# Side-chain swaps in a nanobody against a plasmid stabilization protein

A phenylalanine on a helix, beside a strand near the N terminus, marked the site examined on the target, a plasmid stabilization protein from Campylobacterota. All structures and effects described here were computed rather than measured, and real binding may differ.

Target sequence: MHNIKSIVFSKKATHRLTKITDFIYNQSQSETITLAYMARLKQYIFNILIQFPESGRKAEEYGKAIRKLVYQGYSILYRINEPKERIEIVNIFRENLP

Starting nanobody (VHH): QVQLVESGGGMVQPGGSLRLSCAASGFTSSVYLDSWVRRAPGKGPEWVSTIYHSDGSTYYADSVKGRFTISRDNAKNTLYLQMNSLKPEDTALYYCARGVMSEDGTGLNIYWGQGTQVTVSS

Predicted starting complex, target first:
């Protein structure tokens, strides 16, 4: 059993994190609330995937070897790069919100 | 070279307490989070607790809430896990892990210690 050595975000996933940040800030009007929310979202991604890398359902409608997790309405699409012991987050989106 | 070294494990009876330590060295980034993760016999990894360096906020798995406390001593660059009211199901190899934001902001590099054994049995 190998521990995951890194989690990387694609350009698309990074852009989505920026959009989510902007959305939370616009809703809360608070930098403090926004930063705490984004930290918890990243913490969830980190904690579930180091614990259960294969916990996401296979979701190949989104691409080869893609798995999907859901957290508070966000779909987190990722794949496991086993040779590099790495999780690759390819997208984060919410169907009903921006 | 970065390093995480756990200590403080041992054998204890149910209801007992232990404090684990994780000494960090060689890290230069100020943007990171620290976690405790455990592996029980025959089981995969189980997240236990996380502390964020930036604001000190803490988070716990439901199975340990109210019994375990994560903390840091920034001057000593050391992470702690205070474990009270220990149960046989807490028996595991306990690892500390540090997730460090990559320099380009595109990911998180995860560094692991070698683990310290905690055994809770009568």
């Amino acid at each position: 059993m190998h521990n995951i050595k890194s989690i990387v975000f694609s350009k698309k996933a990074t852009h989505r994190l920026t959009k989510i940040t902007d959305f939370i800030y616009n809703q809360s009007q608070s930098e403090t609330i926004t930063l705490a929310y984004m930290a918890r979202l990243k913490q969830y991604i980190f904690n579930i995937l180091i614990q259960f890398p294969e916990s996401g359902r296979k979701a190949e409608e989104y691409g080869k070897a893609i798995r999907k997790l859901v957290y508070q309405g966000y779909s987190i699409l990722y794949r496991i790069n086993e040779p590099k012991e790495r999780i690759e987050i390819v997208n984060i989106f919410r169907e009903n919100l921006p | 070279q970065v390093q995480l070294v756990e200590s403080g494990g041992g054998m204890v009876q149910p209801g007992g307490s232990l404090r684990l330590s994780c000494a960090a060295s060689g890290f230069t980034s100020s943007v990171y989070l620290d976690s405790w993760v455990r592996r029980a016999p025959g089981k995969g990894p189980e997240w236990v607790s996380t502390i964020y360096h930036s604001d000190g906020s803490t988070y716990y798995a439901d199975s340990v809430k109210g019994r375990f406390t994560i903390s840091r001593d920034n001057a000593k660059n050391t992470l702690y896990l205070q474990m009270n009211s220990l149960k046989p199901e807490d028996t595991a190899l306990y690892y500390c892990a540090r997730g460090v934001m990559s320099e380009d902001g595109t990911g998180l590099n995860i560094y692991w210690g070698q683990g310290t054994q905690v055994t809770v049995s009568s």

Residues were numbered sequentially along each chain. In the starting model, binder Thr106, Leu108 and Ile110, in the third complementarity-determining region (CDR3), paired backbone to backbone with target Phe9, Ile7 and Lys5. Binder Leu33, Leu108 and Ile110 surrounded the target's phenylalanine, Phe46. Each mutant was compared with its parent, the best design at that point.

## CDR2 and the strand pairing

If p.Tyr52Asn and p.Asn109Leu were made, binding would probably be compromised. In CDR2, Tyr52 had packed and hydrogen-bonded against target Ala39 and Gln43, whereas binder Asn109 only grazed target Lys5 and Ser6. The mutant could not be placed reliably. Loss of the ring was a plausible cause, although the swaps were not separated.

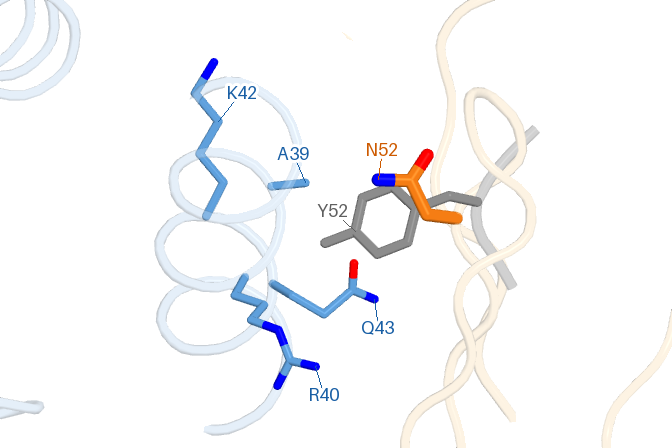
The p.Tyr52Asn swap, with the old side chain gray, the new one orange, and target Ala39, Arg40, Lys42 and Gln43 blue. Throughout, dashed lines are the polar contacts of just the one model drawn; the text goes by what most predictions agree on, which may be fewer bonds.

Carrying p.Leu108His, the binder was predicted to attach far less firmly. Leu108 had lain against target Phe46 while its backbone bonded to target Ile7, and histidine yielded no dependable binding mode. A polar imidazole probably suited this hydrophobic spot poorly.

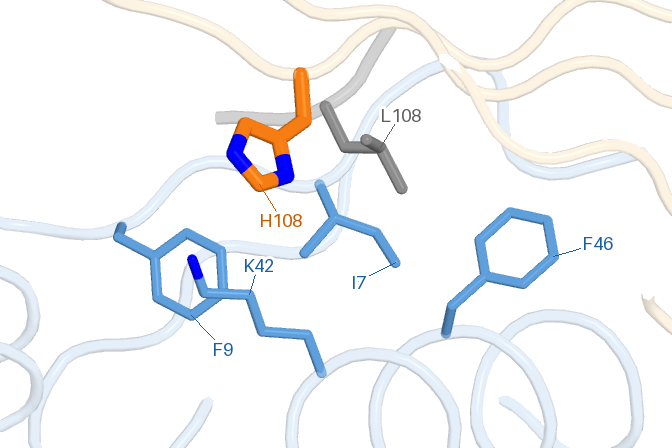
The p.Leu108His mutant laid onto the parent's pose, near target Ile7, Phe9, Lys42 and Phe46.

The mutant with p.Tyr59Phe and p.Ile110Tyr was classified, by prediction, as strongly affinity-reducing. Tyr59 in CDR2 had rested on target Gln43, and binder Ile110 had fitted among target Lys5, Ser6, Ile7 and Phe46. The new contacts were uncertain. Tyrosine may have been too bulky between strand and helix, but removal of the hydroxyl at binder position 59 could also have mattered.

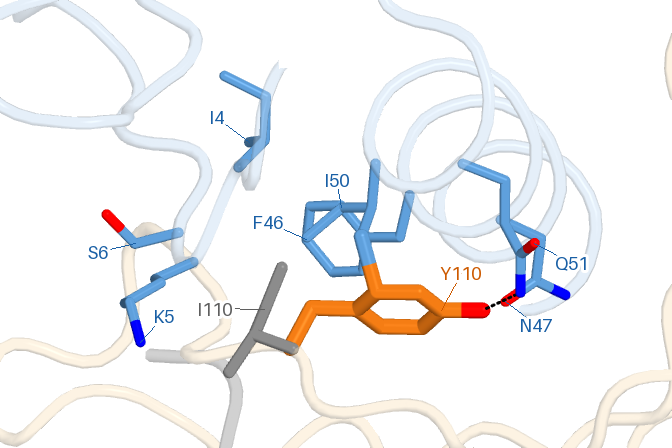
The p.Ile110Tyr swap, with target residues including Lys5, Ser6, Phe46 and Ile50.

If p.Tyr52His, p.Tyr59His and p.Ile110Leu were made, binding would probably be severely compromised. Both binder tyrosines facing target Gln43 became smaller, more polar rings, and the side chain beside the target strand changed its branching. No trustworthy complex emerged, so no single swap could be blamed.

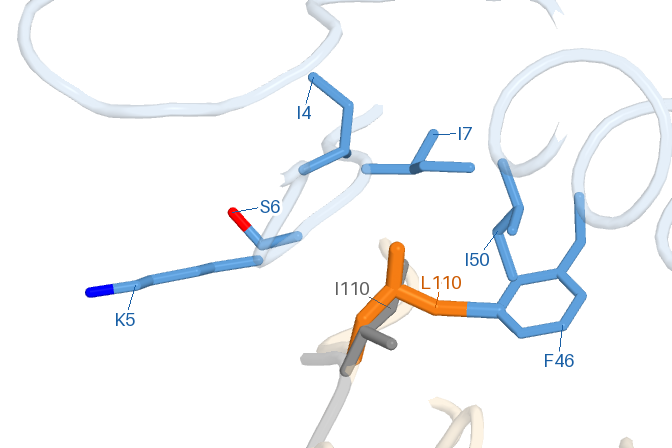
The p.Ile110Leu swap, with target Ile4 to Ile7, Phe46 and Ile50.

Carrying p.Leu108Ile, the binder was expected to attach more firmly. Isoleucine kept the backbone bond to target Ile7 and the contact with target Phe46, and additionally reached target Phe9. Its β-branched shape favors an extended backbone and may have suited the strand pairing. This mutant became the parent.

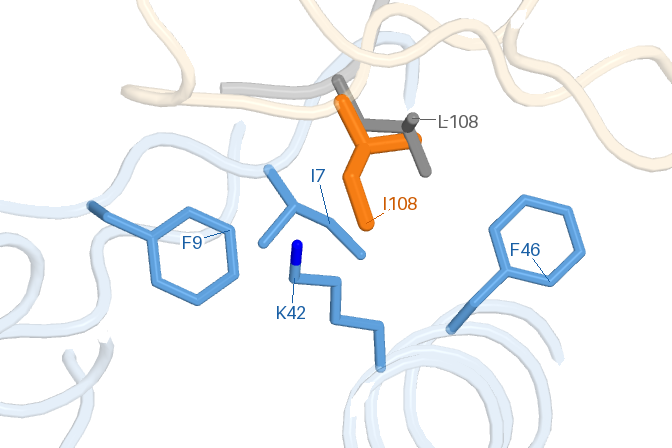
The p.Leu108Ile swap among target Ile7, Phe9, Lys42 and Phe46.

For the CDR3 mutant with p.Met101Glu, p.Thr106Ser and p.Gly107Glu, the computed classification was affinity-enhancing. Glu101 formed a salt bridge with target Lys42, where methionine had only packed. Ser106 retained the backbone bond to target Phe9, and Glu107 leaned on target Val8, which glycine had scarcely reached. Starting contacts of binder Trp47, Tyr52 and Tyr59 with the helix also returned. Charge pairing and added packing may both have helped, and all three swaps were carried forward.

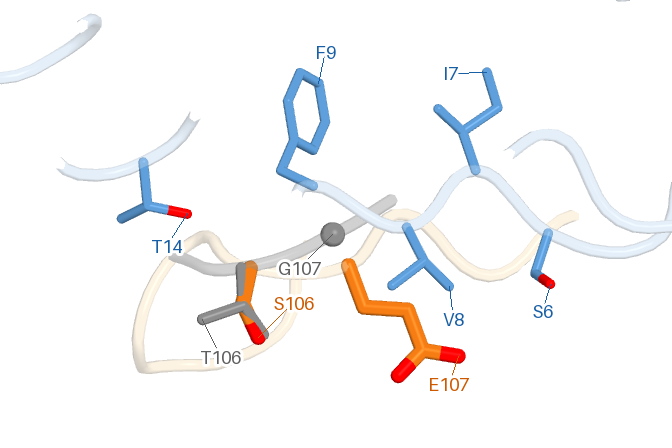
The p.Thr106Ser and p.Gly107Glu swaps beside target Ser6 to Phe9 and Thr14.

## The helix face and the adjoining strand

If p.Tyr52Phe were made, binding would probably be about unchanged. In this parent Tyr52 touched target Ala39 without a hydrogen bond, and phenylalanine contacted both target Ala39 and Gln43. The hydroxyl thus appeared dispensable. The parent was retained.

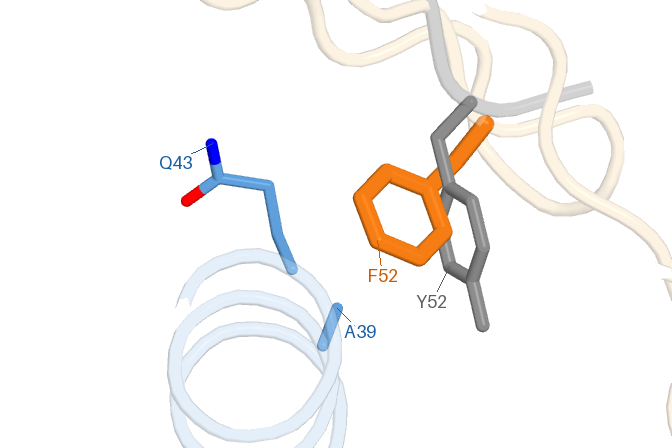
The p.Tyr52Phe swap beside target Ala39 and Gln43.

Carrying p.Leu33Ala and p.Asn109Thr, the binder was predicted to attach far more firmly. The swapped residues' own contacts did not explain this: Ala33 in CDR1 still met target Phe46, and Thr109 remained peripheral. Elsewhere, binder Tyr32 settled against target Lys42 and Phe46, and binder Thr50 also reached Phe46, while framework Pro45 and Trp47 lost contact with target Gln51 and Asn47, respectively. The smaller alanine may have let its neighbors close around the ring, although it was not tested alone. Both swaps entered the parent.

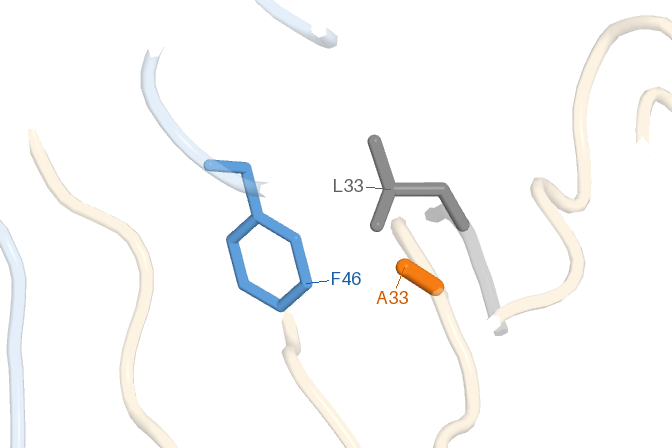
The p.Leu33Ala swap beside target Phe46.

The mutant with p.Ser54Thr and p.Ser106Tyr was modelled as strongly affinity-reducing. Position 54 in CDR2 made no persistent contact before or after. Binder Tyr106 lost the backbone bond to target Phe9, instead lying against target Val8, Phe9, Ser10, Arg86 and Glu88 and hydrogen-bonding to target Arg79 and Glu88. The nanobody sat differently, suggesting that these new contacts did not compensate for the original arrangement.

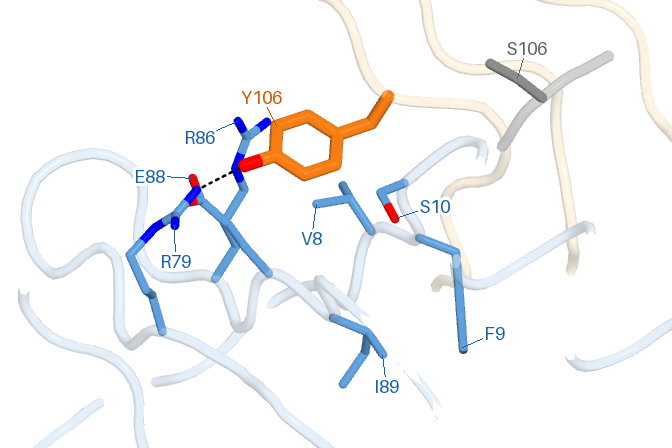
The p.Ser106Tyr swap, with the parent laid onto the new pose, near target residues including Phe9, Arg79, Arg86 and Glu88.

If p.Ser35Phe and p.Thr109Glu were made, binding would probably stay much the same. Phe35 in CDR1 pressed against target Phe46 and Ile50, which serine had only brushed, while binder Glu109 stayed at the margin. Binder Arg39 gained a hydrogen bond to target Asn3, but binder Thr50 left Phe46. Gains and losses may have cancelled, and neither swap was kept.

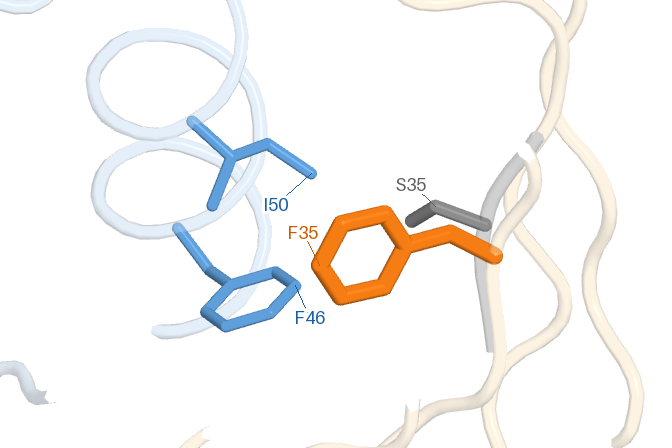
The p.Ser35Phe swap beside target Phe46 and Ile50.

Carrying p.Tyr32Trp, p.Ala33Met and p.Tyr52Ser, the binder was expected to attach much less firmly. Trp32 and Met33 still touched target Phe46, although the hydrogen bond from position 32 to the target Gln43 backbone disappeared. Ser52 made none of the tyrosine's contacts with target Gln43, Phe46 and Asn47. That loss probably contributed, perhaps alongside crowding in CDR1.

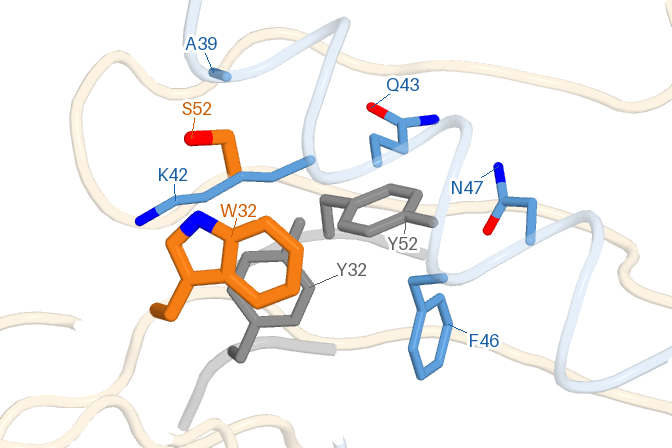
The p.Tyr32Trp and p.Tyr52Ser swaps, with target Ala39, Lys42, Gln43, Phe46 and Asn47.

## CDR3 and the residues flanking target Phe46

For the mutant with p.Tyr32Arg, p.Ser106Asn and p.Ile108Pro, the predicted classification was strongly affinity-reducing. Its position on the target was unresolved. Proline lacks an amide hydrogen and could have broken the pairing of binder Ile108 with target Ile7, close to that of binder Ser106 with target Phe9. Arginine also brought positive charge where the tyrosine had met target Lys42 and Phe46.

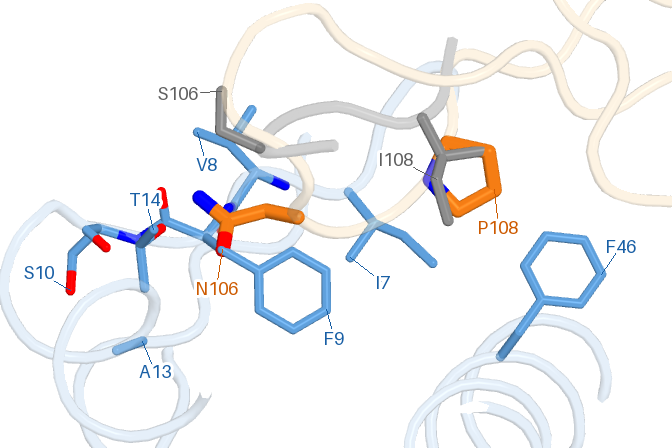
The p.Ile108Pro and p.Ser106Asn swaps laid onto the parent's pose, near target residues including Ile7, Phe9, Thr14 and Phe46.

If p.Thr50Gln, p.Glu107Tyr and p.Ile110Lys were made, binding would probably be greatly impaired. Thr50 had contacted target Phe46, Glu107 target Val8, and Ile110 target Ile4, Lys5 and Phe46. No reliable arrangement was found for the mutant. Placing a charge in the largely hydrophobic surroundings of binder position 110 was one likely cost.

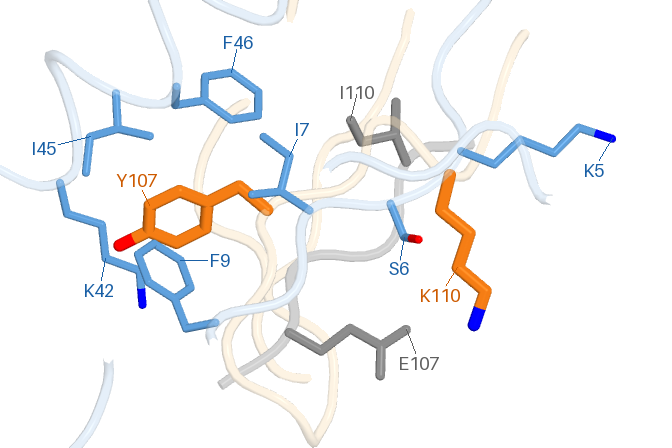
The p.Ile110Lys and p.Glu107Tyr swaps, with target residues including Lys5, Ile7, Phe9 and Phe46.

Carrying p.Tyr52Thr, the binder was predicted to attach far less firmly. Tyrosine had spanned target Gln43, Phe46 and Asn47, whereas threonine hardly reached Gln43. Binder Asp55 and Ser57 also lost their hydrogen bonds to that glutamine. Despite some new contacts elsewhere, this single swap suggested that the ring was needed to seat CDR2 on the helix.

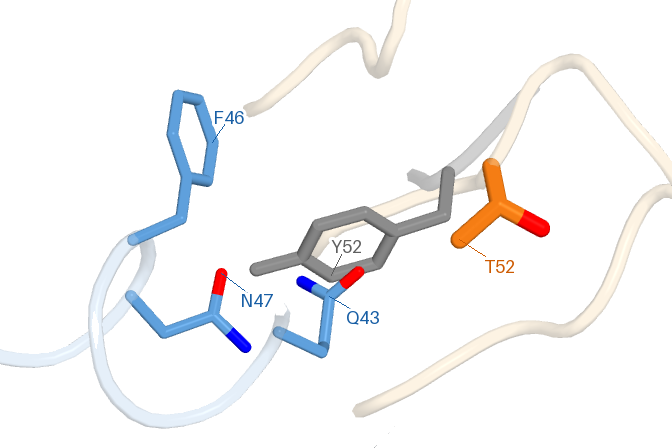
The p.Tyr52Thr swap beside target Gln43, Phe46 and Asn47.

The mutant with p.Ser106Leu, p.Glu107His and p.Ile108Leu was computed to be affinity-reducing. The backbone pairing survived, Leu106 added packing with target Phe9 and Thr14, and His107 stayed on target Val8. Leu108, however, touched target Ile7 and Lys42 instead of Phe46. The result agreed with the earlier preference for isoleucine, although the other swaps may have contributed.

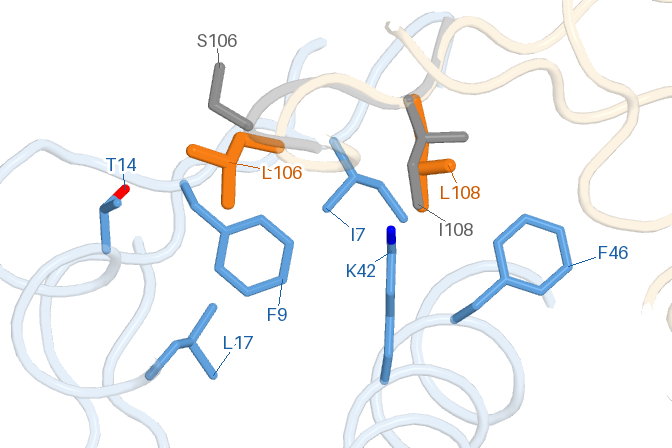
The p.Ile108Leu and p.Ser106Leu swaps, with target Ile7, Phe9, Thr14, Leu17, Lys42 and Phe46.

## The binder tyrosines beside target Gln43

If p.Tyr52Phe were made in this later parent, binding would probably be essentially untouched. Phenylalanine gave up the hydrogen bonds to target Gln43 and Asn47 but still covered both residues and Phe46. Binder Thr50 exchanged its Phe46 contact for a hydrogen bond to Asn47. Ring packing again seemed to matter more than the hydroxyl, and tyrosine was retained.

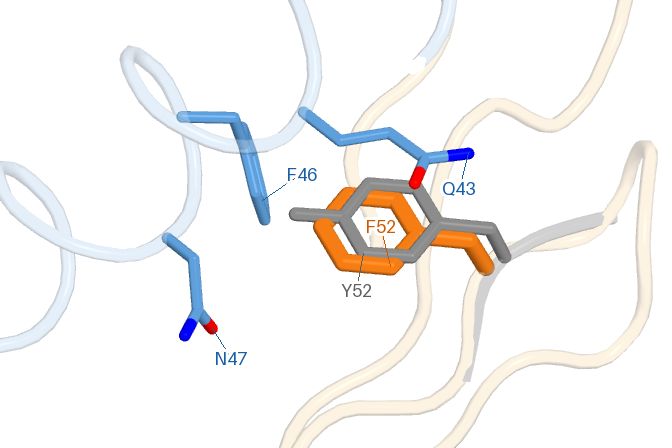
The p.Tyr52Phe swap beside target Gln43, Phe46 and Asn47.

Carrying p.Tyr32Phe, the binder was expected to attach with about equal firmness. The ring lay against target Lys42, Gln43 and Phe46 without the former bond to the Gln43 backbone. Binder Ser57 and Tyr59 also lost bonds to Gln43, while binder Tyr52 gained one to the target Asn47 backbone. Aromatic packing apparently sufficed, but the swap was not carried forward.

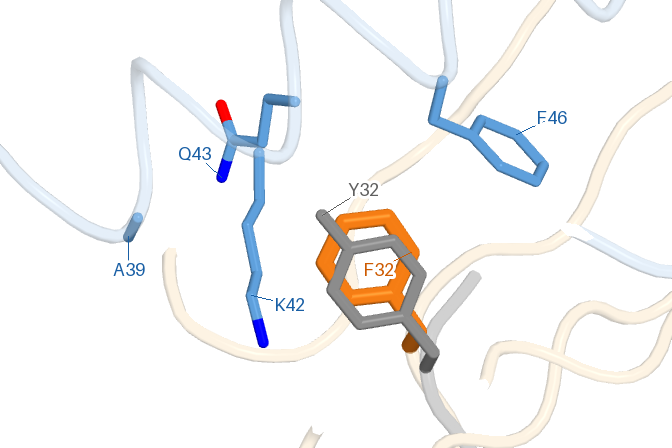
The p.Tyr32Phe swap, with target Ala39, Lys42, Gln43 and Phe46.

## The interface as a whole

The best design carried p.Leu33Ala, p.Met101Glu, p.Thr106Ser, p.Gly107Glu, p.Leu108Ile and p.Asn109Thr. Its interface was modelled with confidence, and its predicted binding was far better than that of the starting nanobody.

Final sequence: QVQLVESGGGMVQPGGSLRLSCAASGFTSSVYADSWVRRAPGKGPEWVSTIYHSDGSTYYADSVKGRFTISRDNAKNTLYLQMNSLKPEDTALYYCARGVESEDGSEITIYWGQGTQVTVSS

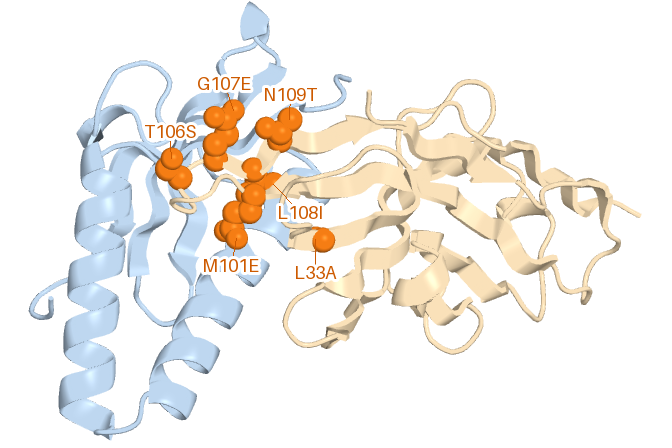
The whole final complex, with the target pale blue, the binder pale orange, and side chains that differ from the start as orange spheres.

The predictions favored a binder that paired its backbone at positions 106, 108 and 110 with the target strand and enclosed target Phe46 in nonpolar surface. On the binder, this meant isoleucine at 108 and 110, and tyrosine or phenylalanine at 32 and 52. Alanine at 33, glutamate at 101 opposite target Lys42, serine at 106, glutamate at 107 and threonine at 109 were favored too, but were assessed only in combinations. The clearest things to avoid were histidine at 108 and a short side chain at 52. Combined swaps also argued against proline at 108, tyrosine at 106, and bulky or charged replacements at 110.